# Antibody contacts with a Tol-Pal-associated thioesterase

The target was the Tol-Pal system-associated acyl-CoA thioesterase from Pseudomonadota. Its site comprised the N-terminal segment, neighbouring strands and loops, and one face of a helix. All structures and binding outcomes described here were predicted by computation, and none was measured experimentally.

Target sequence: MTAKAHILPLRVYYEDTDAAGVVYHANYLRFMERGRAEFLRELGHDLTALRAGSGINWAVKRLAIEYIAPGRLDDALLVVTTVEALRGASVDLRQQVKRGDTMLTDSTLTLVCMNEAGRPVRLPSDARRALGERTTADRDDVTPD

Starting antibody Fv: VH: QVQLVQSGAEVKKPGSSVKVSCKASGGSFRSHIVSWVRQAPGQGLEWMGWIIIHVGDTNYAQKFQGRVIITADESSNTAYMELNSLKSEDTAVYYCAKISYTLDITKPPSDLEIDIIWGQGTMVTVSS VL: DIVLTQTPLSLPVSLGDQASISCRSSQSLVDKDGNIFLHWYLQKPGQSPKLLIYKVSNRASGVPDRFSGSGSGTDFTLKISRVEAEDLGVYFCSQHLFFGTETFGAGTKLELK

The predicted pose of the binder on its target:
């Protein structure tokens, strides 16, 4: 079990900022999504390939975000992703956007694995294993939501 | 456990170009930064530039601006450094280094952890 | 441009000695958020550099606790409490601005007297 978070470095570009010169609050969600995509790719789970092969896709079920400090044009940001819990059909993540050691946002979210009918389905076994190796908690709970 | 394996030594004539490769083995480097640093014989370390792999964004040292091109091929986990218009002063060992960031998640919120691993180096000799 | 000045450039020692190496920056390395990305490397003969200390005082994985780093602002120090044969080589300090430039000190050769 690894105790290390996944970190995606990225830079704030002009299109990410609003008229006040700071990152528009909704764009943090886009940064976080890129972080999740790269995290899963490193674990060997290309989201596009998974959907095409099995008709399964990931959806955000729930997200809570705290905006702590502003990001600005040309800032160098880190998207931090940790796995907090695994269930049968879902994974709870914590995602932070940082500038160096300074936290800009802190969020928790639940991803759910769904079929074409929009119903939760069990995580594929290889995805469950890879995510379990990254979980912060010592949890026995693998039941569906 | 990512290891960086660089291409072999090269002997080049002045005015030509060299392209050094740096392949990550044992893992992906797509979410990382690759820095290029050279060391002339008996000299210190000289930064050339870096690339943020997943975006392709680069930054070059002023000394090398216009002569250096840093690229990556994400499908092969390989970064490249190309140095043009070679001079005898460019004789050096060229290193790639991968910069990784993480946090120890078993502890209360903590400071950013940084890991930097280096390739074995590539000797480039420019002789007239 | 940031210049890192290391002293001494050569440090002759006997095994078991305490060693201290200084790195001075031409300007403060404290960024707008209070971060300091100042690192120390050891390069043994014929080898690539290896990270010893990151962010002033944090030992990299596998680095013995006889190595310690300290400092603030413009003045930084690497200490070796008891030099061993495997510690011989050239020590570099470096800095990087996050997504900016990188700079290296000229090096300090730790060698047997």
């Amino acid at each position: 079990m690894t105790a290390k978070a996944h970190i995606l470095p990225l830079r704030v570009y002009y299109e990410d900022t609003d008229a006040a010169g700071v990152v528009y609050h909704a764009n943090y969600l886009r940064f976080m999504e890129r972080g999740r995509a790269e995290f899963l790719r490193e674990l060997g789970h290309d989201l596009t390939a998974l959907r095409a092969g099995s008709g399964i896709n990931w959806a955000v079920k729930r997200l809570a975000i705290e905006y702590i400090a502003p990001g600005r044009l040309d800032d160098a940001l880190l998207v931090v992703t940790t796995v907090e819990a695994l269930r049968g059909a879902s994974v709870d993540l914590r995602q932070q956007v940082k500038r160096g050691d300074t936290m800009l946002t802190d969020s928790t979210l639940t991803l759910v694995c769904m079929n074409e009918a929009g119903r939760p389905v069990r995580l594929p076994s290889d995805a469950r294993r890879a995510l379990g190796e990254r979980t912060t908690a010592d949890r026995d709970d693998v039941t569906p939501d | 456990q990512v290891q960086l394996v660089q291409s072999g030594a090269e002997v080049k004539k002045p005015g030509s170009s060299v392209k050094v490769s740096c392949k990550a083995s044992g893992g992906s480097f797509r979410s990382h930064i690759v820095s290029w640093v050279r060391q002339a014989p008996g000299q210190g370390l000289e930064w050339m530039g870096w690339i943020i792999i997943h975006v392709g964004d680069t930054n070059y040292a002023q000394k090398f601006q216009g002569r250096v091109i840093i690229t990556a091929d994400e499908s092969s986990n390989t970064a490249y450094m190309e140095l043009n218009s070679l001079k005898s002063e460019d004789t050096a060992v060229y290193y790639c280094a991968k910069i990784s960031y993480t946090l120890d998640i078993t502890k209360p919120p903590s400071d950013l952890e940084i890991d930097i691993i280096w390739g074995q180096g590539t000797m480039v000799t420019v002789s007239s | 441009d940031i210049v890192l000045t290391q002293t001494p450039l050569s440090l002759p020692v006997s095994l078991g000695d305490q060693a201290s190496i200084s790195c001075r920056s031409s300007q403060s390395l404290v960024d707008k958020d209070g971060n300091i990305f100042l690192h120390w490397y050891l390069q043994k003969p014929g080898q690539s550099p290896k990270l010893l200390i990151y962010k002033v005082s944090n030992r990299a994985s596998g680095v013995p606790d006889r190595f310690s780093g300290s400092g603030s602002g413009t003045d930084f120090t690497l200490k070796i409490s008891r030099v061993e044969a495997e510690d011989l080589g050239v020590y570099f300090c470096s800095q990087h601005l996050f997504f900016g430039t990188e700079t290296f000190g000229a090096g300090t050769k730790l060698e047997l007297k």

Residues were numbered sequentially along each chain, rather than by an antibody convention. Each round applied replacements to the best design so far, called the reference, and was judged against it.

## CDR-H3 and its flanking loops

Round 1 combined heavy-chain Asp104Glu + light-chain Asn35Lys. The aspartate had grazed target Ala3, and the asparagine had hydrogen-bonded to the backbone of target Asp101. Computed binding was essentially unchanged, so the reference stayed. The glutamate remained peripheral, the lysine lay against target Asp101 without a salt bridge, and heavy-chain Glu113 lost its bridge to target Lys4. The added positive charge apparently found no productive pairing.

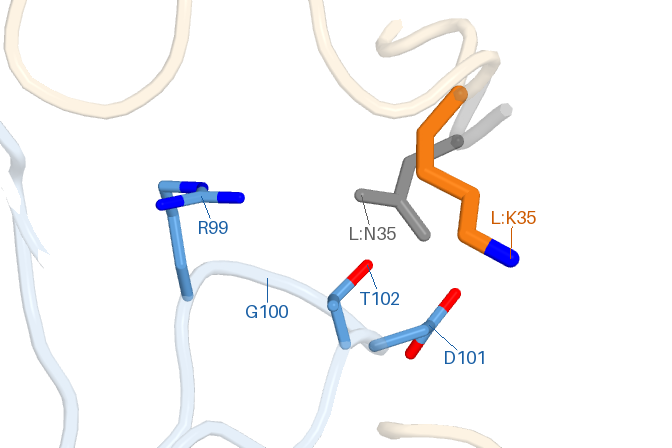
Light-chain Asn35Lys is shown near target Arg99 to Thr102, with the old side chain gray, the new one orange and target residues blue. Each close-up shows one of several predicted models, with close polar atoms joined by dashes; only those that persist from model to model count as bonds in the text.

Round 2 introduced heavy-chain Ile105Pro + light-chain Asn35Gln. The isoleucine had shared a backbone hydrogen bond with target Ala3 and contacted Ala3 to Ala5, Thr82 and Thr136, while the asparagine had bonded to target Asp101. Computed binding went down sharply, and no reliable pose emerged. Proline may have distorted CDR-H3, although the glutamine could also have contributed.

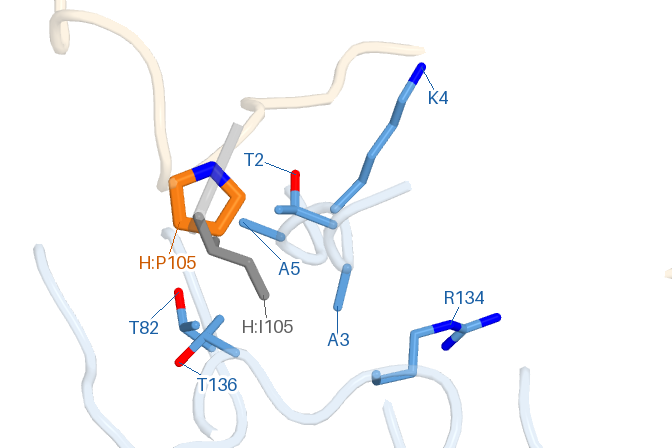
Heavy-chain Ile105Pro is shown with target Thr2 to Ala5, Thr82 and Thr136.

In round 3, heavy-chain Ser31Thr + Ile105Val altered a serine hydrogen-bonded to target Glu42 and the same isoleucine beside target Ala3. The pair was inferior by the score and was dropped. The complex could not be modelled with confidence, leaving no contacts to explain the decline.

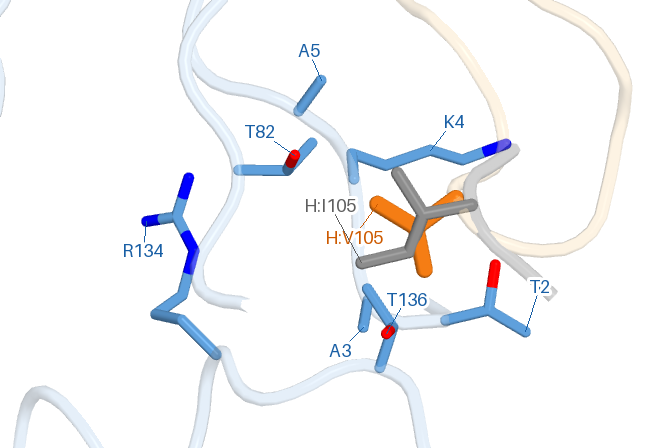
Heavy-chain Ile105Val is shown near target Ala3, Thr82 and Thr136.

## The strand surface and its margins

Round 4 paired heavy-chain Leu112Val + light-chain Phe99Leu. The leucine had contacted target Leu78 and bonded through its backbone to Asp101. The phenylalanine had covered target Pro9, Leu10 and Ala76, with a backbone hydrogen bond to Arg11. The modelled interface improved, and this design became the reference. Valine kept the former contacts, the new leucine kept target Ala76 and Arg11, and heavy-chain His54 reached target Arg34. Smaller hydrophobic side chains may have let the loops settle more comfortably, though neither replacement was tested alone.

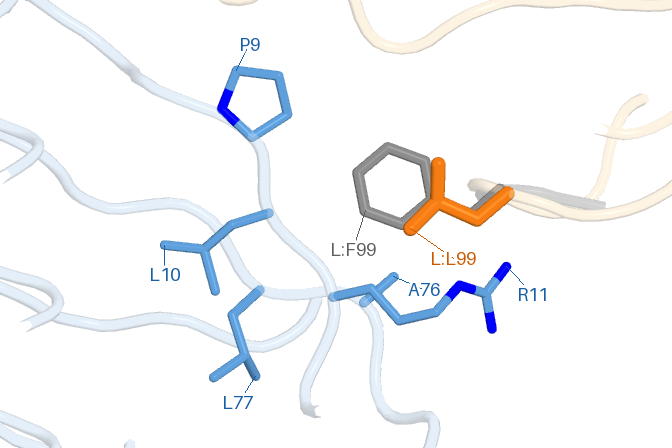
Light-chain Phe99Leu is shown beside target Pro9, Leu10, Arg11 and Ala76.

Round 5 made heavy-chain Ser28His + Ile33Val, at residues that had rested against target Glu42 and Pro9, respectively. This was predicted to diminish binding greatly, and the antibody's placement became uncertain. Crowding near the helix or reduced cover over target Pro9 could have been responsible.

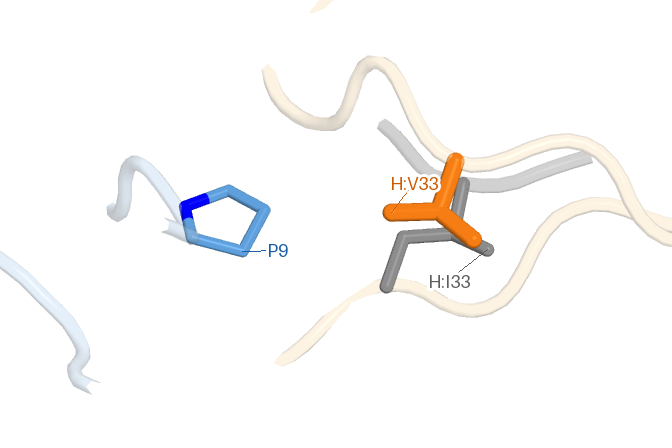
Heavy-chain Ile33Val is laid onto the earlier design's pose beside target Pro9.

Heavy-chain His54Tyr + Glu113Pro followed in round 6. The histidine had touched target Leu8 and Arg34 and hydrogen-bonded to the Pro9 backbone, while the glutamate had formed a salt bridge with target Lys4. The combination was computed to be highly unfavorable and gave no dependable pose. Tyrosine may have been too large, and proline both removed a charge and could have constrained CDR-H3.

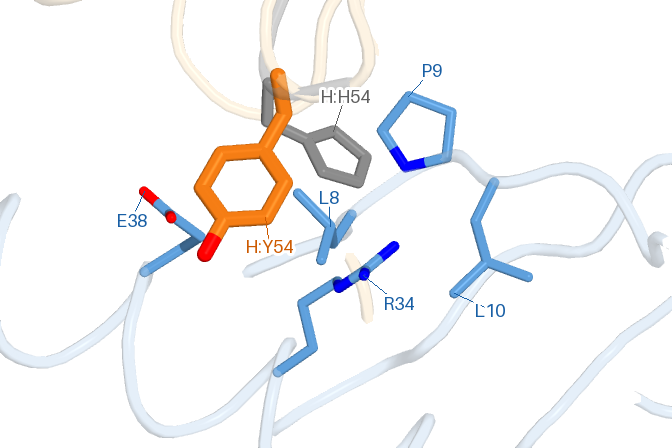
Heavy-chain His54Tyr is overlaid on the earlier pose near target Leu8, Pro9, Arg34 and Glu38.

Round 7 tested heavy-chain Tyr101Ile + light-chain Asp33Gln. The tyrosine had lain against target Ile7 and Leu78, and the aspartate had formed a salt bridge with target Arg99. Computed binding fell steeply. No trustworthy arrangement was found, but losing an aromatic surface and a complementary charge together offered a plausible explanation.

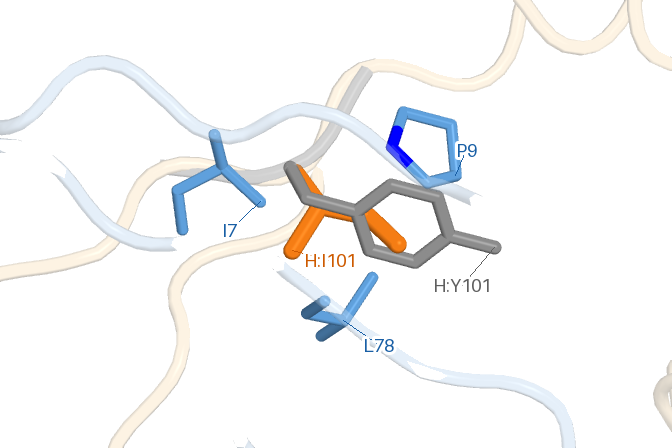
Heavy-chain Tyr101Ile is placed on the earlier pose with target Ile7, Pro9 and Leu78.

Round 8 brought heavy-chain Val55Gly + Ile105Arg. The valine had brushed target Tyr13 and Arg34, while the isoleucine had bonded to the target Ala3 backbone and contacted Ala3, Thr82 and Thr136. Predicted binding held roughly level, and the reference was retained. Glycine made no lasting contact. Arginine gave up target Ala3, kept Thr82 and formed a salt bridge with Glu84, but also lay against the like-charged Arg94. Heavy-chain His54 exchanged its bond to target Pro9 for contact with Glu38. Gains and losses probably offset one another.

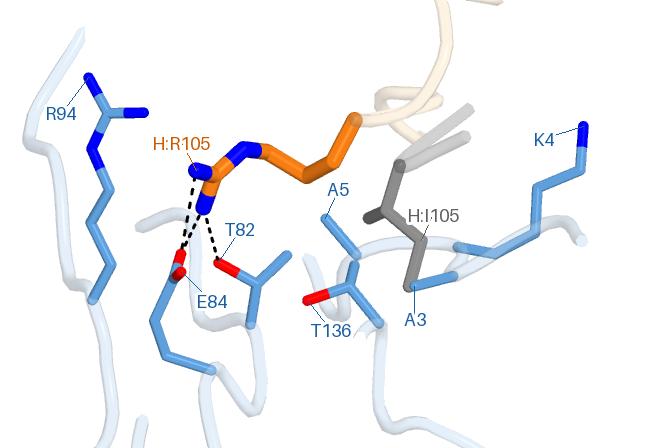
Heavy-chain Ile105Arg is shown among target Ala3, Thr82, Glu84 and Arg94.

In round 9, heavy-chain His32Ser + light-chain Phe37Tyr changed residues that had no persistent contact with the target. Computed binding went up, and both replacements were carried forward. The serine still made no lasting contact, and the tyrosine only skimmed target Gly100 and Asp101. However, heavy-chain Ser31 regained a hydrogen bond to target Glu42, and heavy-chain Tyr101 reached target Pro9. The benefit may therefore have been indirect, arising through loop positioning.

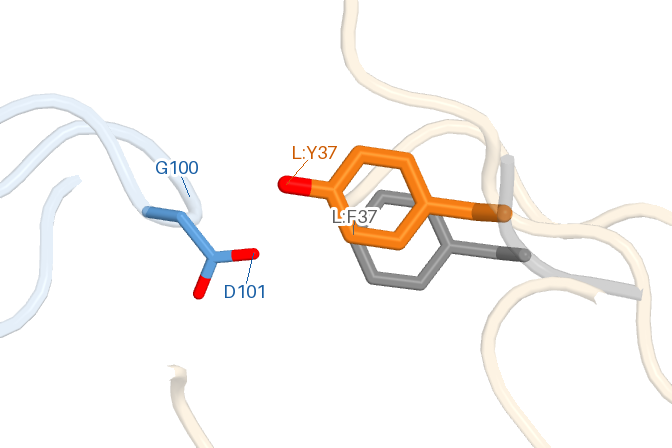
Light-chain Phe37Tyr is shown next to target Gly100 and Asp101.

## The N-terminal segment and surrounding contacts

Round 10 examined heavy-chain Thr102Glu + Val112Asp. The threonine had touched target Lys4 and hydrogen-bonded to the Ala5 backbone. The valine had contacted target Leu78 and Lys98, with a backbone bond to Asp101. The variant was far inferior by the score and could not be placed reliably. Despite the nearby lysines, a carboxylate at heavy-chain position 112 probably suited neither the target's hydrophobic Leu78 nor its acidic Asp101, and glutamate may have disrupted the bond to target Ala5.

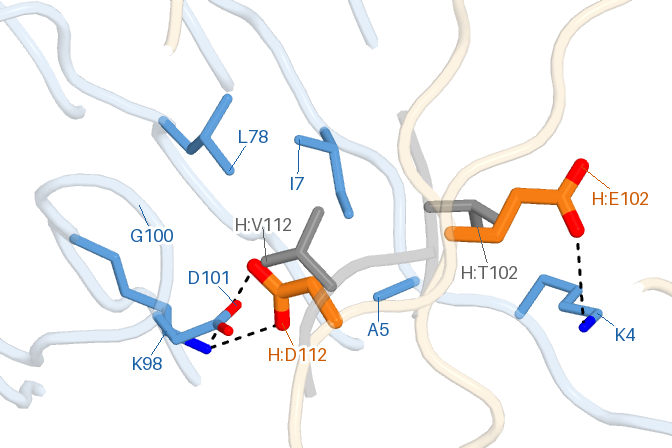
Heavy-chain Thr102Glu + Val112Asp are shown with target Lys4, Ala5, Leu78, Lys98 and Asp101.

Round 11 applied heavy-chain Ser31Leu + His54Gln. The serine had hydrogen-bonded to target His6 and Glu42. The histidine had touched target Leu8 and bonded to Arg34 and the Pro9 backbone. The modelled interface deteriorated severely. Leucine rested against target His6 and Leu8, while glutamine kept Leu8 and bonded to Glu38 instead. Heavy-chain Ser28 lost contact with target Glu42, and heavy-chain Asp57 and Thr102 lost their bonds to target Tyr13 and Ala5. The new contacts apparently could not compensate for this wider polar disruption.

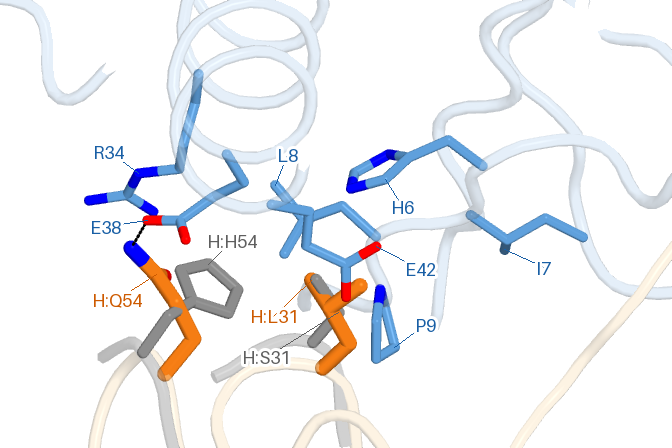
Heavy-chain Ser31Leu + His54Gln are shown with target His6 to Pro9, Arg34, Glu38 and Glu42.

Round 12 joined heavy-chain Thr102Phe + light-chain Tyr37Leu, replacing the threonine that engaged target Lys4 and Ala5 and the tyrosine that skimmed target Gly100 and Asp101. Computed binding went down. Phenylalanine kept the Lys4 contact but not the Ala5 hydrogen bond, leucine had no stable partner, and heavy-chain Ser31 lost its bond to target His6. Removal of the threonine hydroxyl was one likely cost.

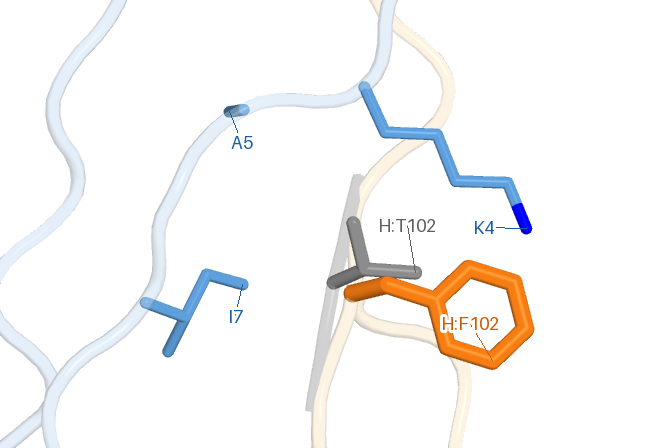
Heavy-chain Thr102Phe is shown beside target Lys4, Ala5 and Ile7.

Round 13 comprised heavy-chain Asp104Thr + light-chain Lys55Val. The aspartate had lightly touched target Thr2 and Ala3, and the lysine had formed a salt bridge with target Asp101. The pair was computed to be unfavorable. Threonine settled against target Thr2, but valine made no lasting contact, and heavy-chain Ser31 and Thr102 lost their bonds to target His6 and Ala5. The missing salt bridge and hydrogen bonds probably outweighed the added packing.

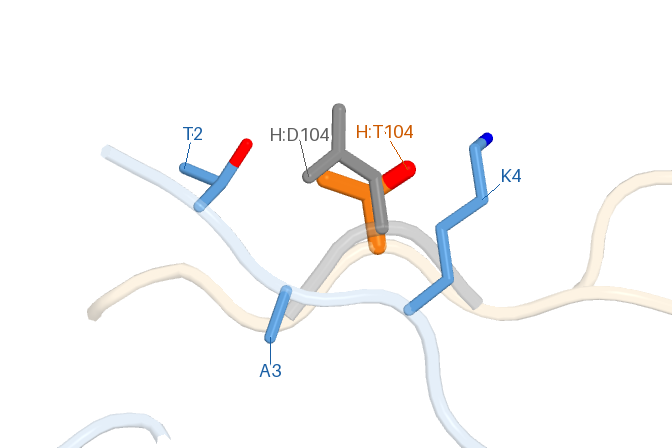
Heavy-chain Asp104Thr is shown with target Thr2, Ala3 and Lys4.

Round 14 combined heavy-chain Ile105Val + light-chain Phe98Ile. The isoleucine had contacted target Ala3, Ala5, Thr82 and Thr136, and the phenylalanine target Leu78. These replacements were predicted to boost binding and entered the reference. Valine kept the backbone bond to target Ala3 and all the packing except at Ala5, which heavy-chain Leu103 took up. The new isoleucine contacted target Ala76 as well as Leu78, and light-chain Leu99 gained target Leu10. A closer fit along the strands may explain the gain. Because the same valine had appeared in round 3, the decline there may have reflected heavy-chain Ser31Thr, although the references also differed.

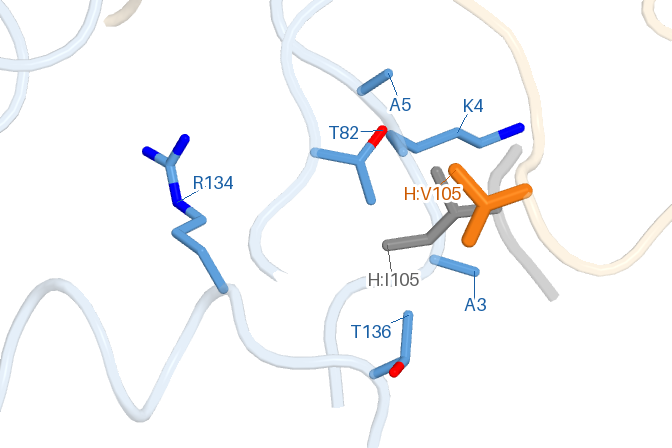
Heavy-chain Ile105Val is shown among target Ala3 to Ala5, Thr82 and Thr136.

Round 15 introduced heavy-chain His54Tyr + Leu103Ile. The histidine had touched target Leu8 and bonded to the Pro9 backbone. The leucine had shared a backbone bond with target Ala5 and contacted Ala5, Ile7 and Val80. Computed binding dropped markedly. Tyrosine contacted target Leu8, Leu10, Arg34 and Glu38 without the Pro9 bond, while isoleucine kept its backbone bond but traded packing against target Ala5 for Lys98. Heavy-chain Asp57 gained a salt bridge to target Arg11, whereas heavy-chain Ser31 lost target His6 and light-chain Leu99 lost target Leu10. As in round 6, the larger ring may have displaced its neighbours, but its effect was never isolated.

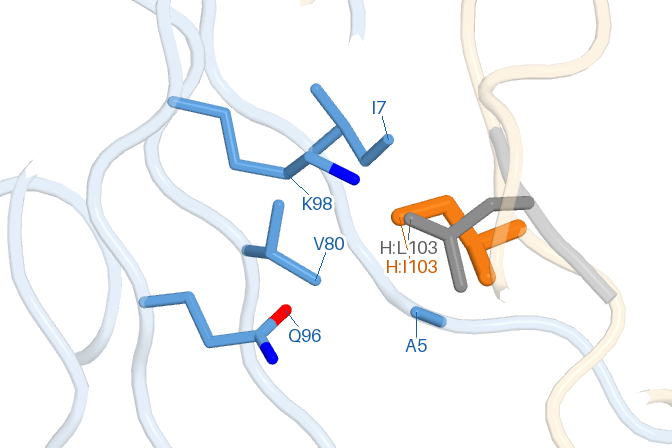
Heavy-chain Leu103Ile is shown with target Ala5, Ile7, Val80 and Lys98.

## The interface as a whole

The best design came from round 14 and was far superior to the start in predicted binding, with a confidently modelled interface. It carried heavy-chain His32Ser + Ile105Val + Leu112Val and light-chain Phe37Tyr + Phe98Ile + Phe99Leu.

Final antibody Fv: VH: QVQLVQSGAEVKKPGSSVKVSCKASGGSFRSSIVSWVRQAPGQGLEWMGWIIIHVGDTNYAQKFQGRVIITADESSNTAYMELNSLKSEDTAVYYCAKISYTLDVTKPPSDVEIDIIWGQGTMVTVSS VL: DIVLTQTPLSLPVSLGDQASISCRSSQSLVDKDGNIYLHWYLQKPGQSPKLLIYKVSNRASGVPDRFSGSGSGTDFTLKISRVEAEDLGVYFCSQHLILGTETFGAGTKLELK

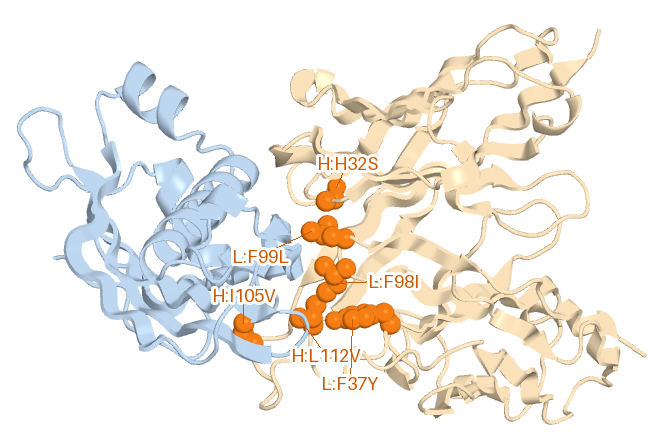
The final complex is shown with the target pale blue, the antibody pale orange and side chains that differ from the start as orange spheres.

The predictions favored a CDR-H3 whose backbone paired with target Ala3 and Ala5, supported by heavy-chain Tyr101 and Leu103 over target Ile7, Leu78 and Val80. They also favored compact aliphatic side chains, with valine at heavy-chain 105 and 112 and isoleucine and leucine at light-chain 98 and 99. Heavy-chain Ser32 and light-chain Tyr37 were favored together despite little direct contact.

Around this core, the preferred designs retained heavy-chain Ile33 against target Pro9 and hydrogen-bonding side chains at heavy-chain Ser31, His54 and Thr102. They also kept complementary charges, with light-chain Asp33 and Lys55 facing target Arg99 and Asp101, and heavy-chain Glu113 facing target Lys4. In the heavy chain, the predictions argued against proline at 105 or 113, larger residues at 31 or 102, tyrosine or glutamine at 54, and an acid at 112. Since every round changed two residues, these preferences remained inferences from paired replacements.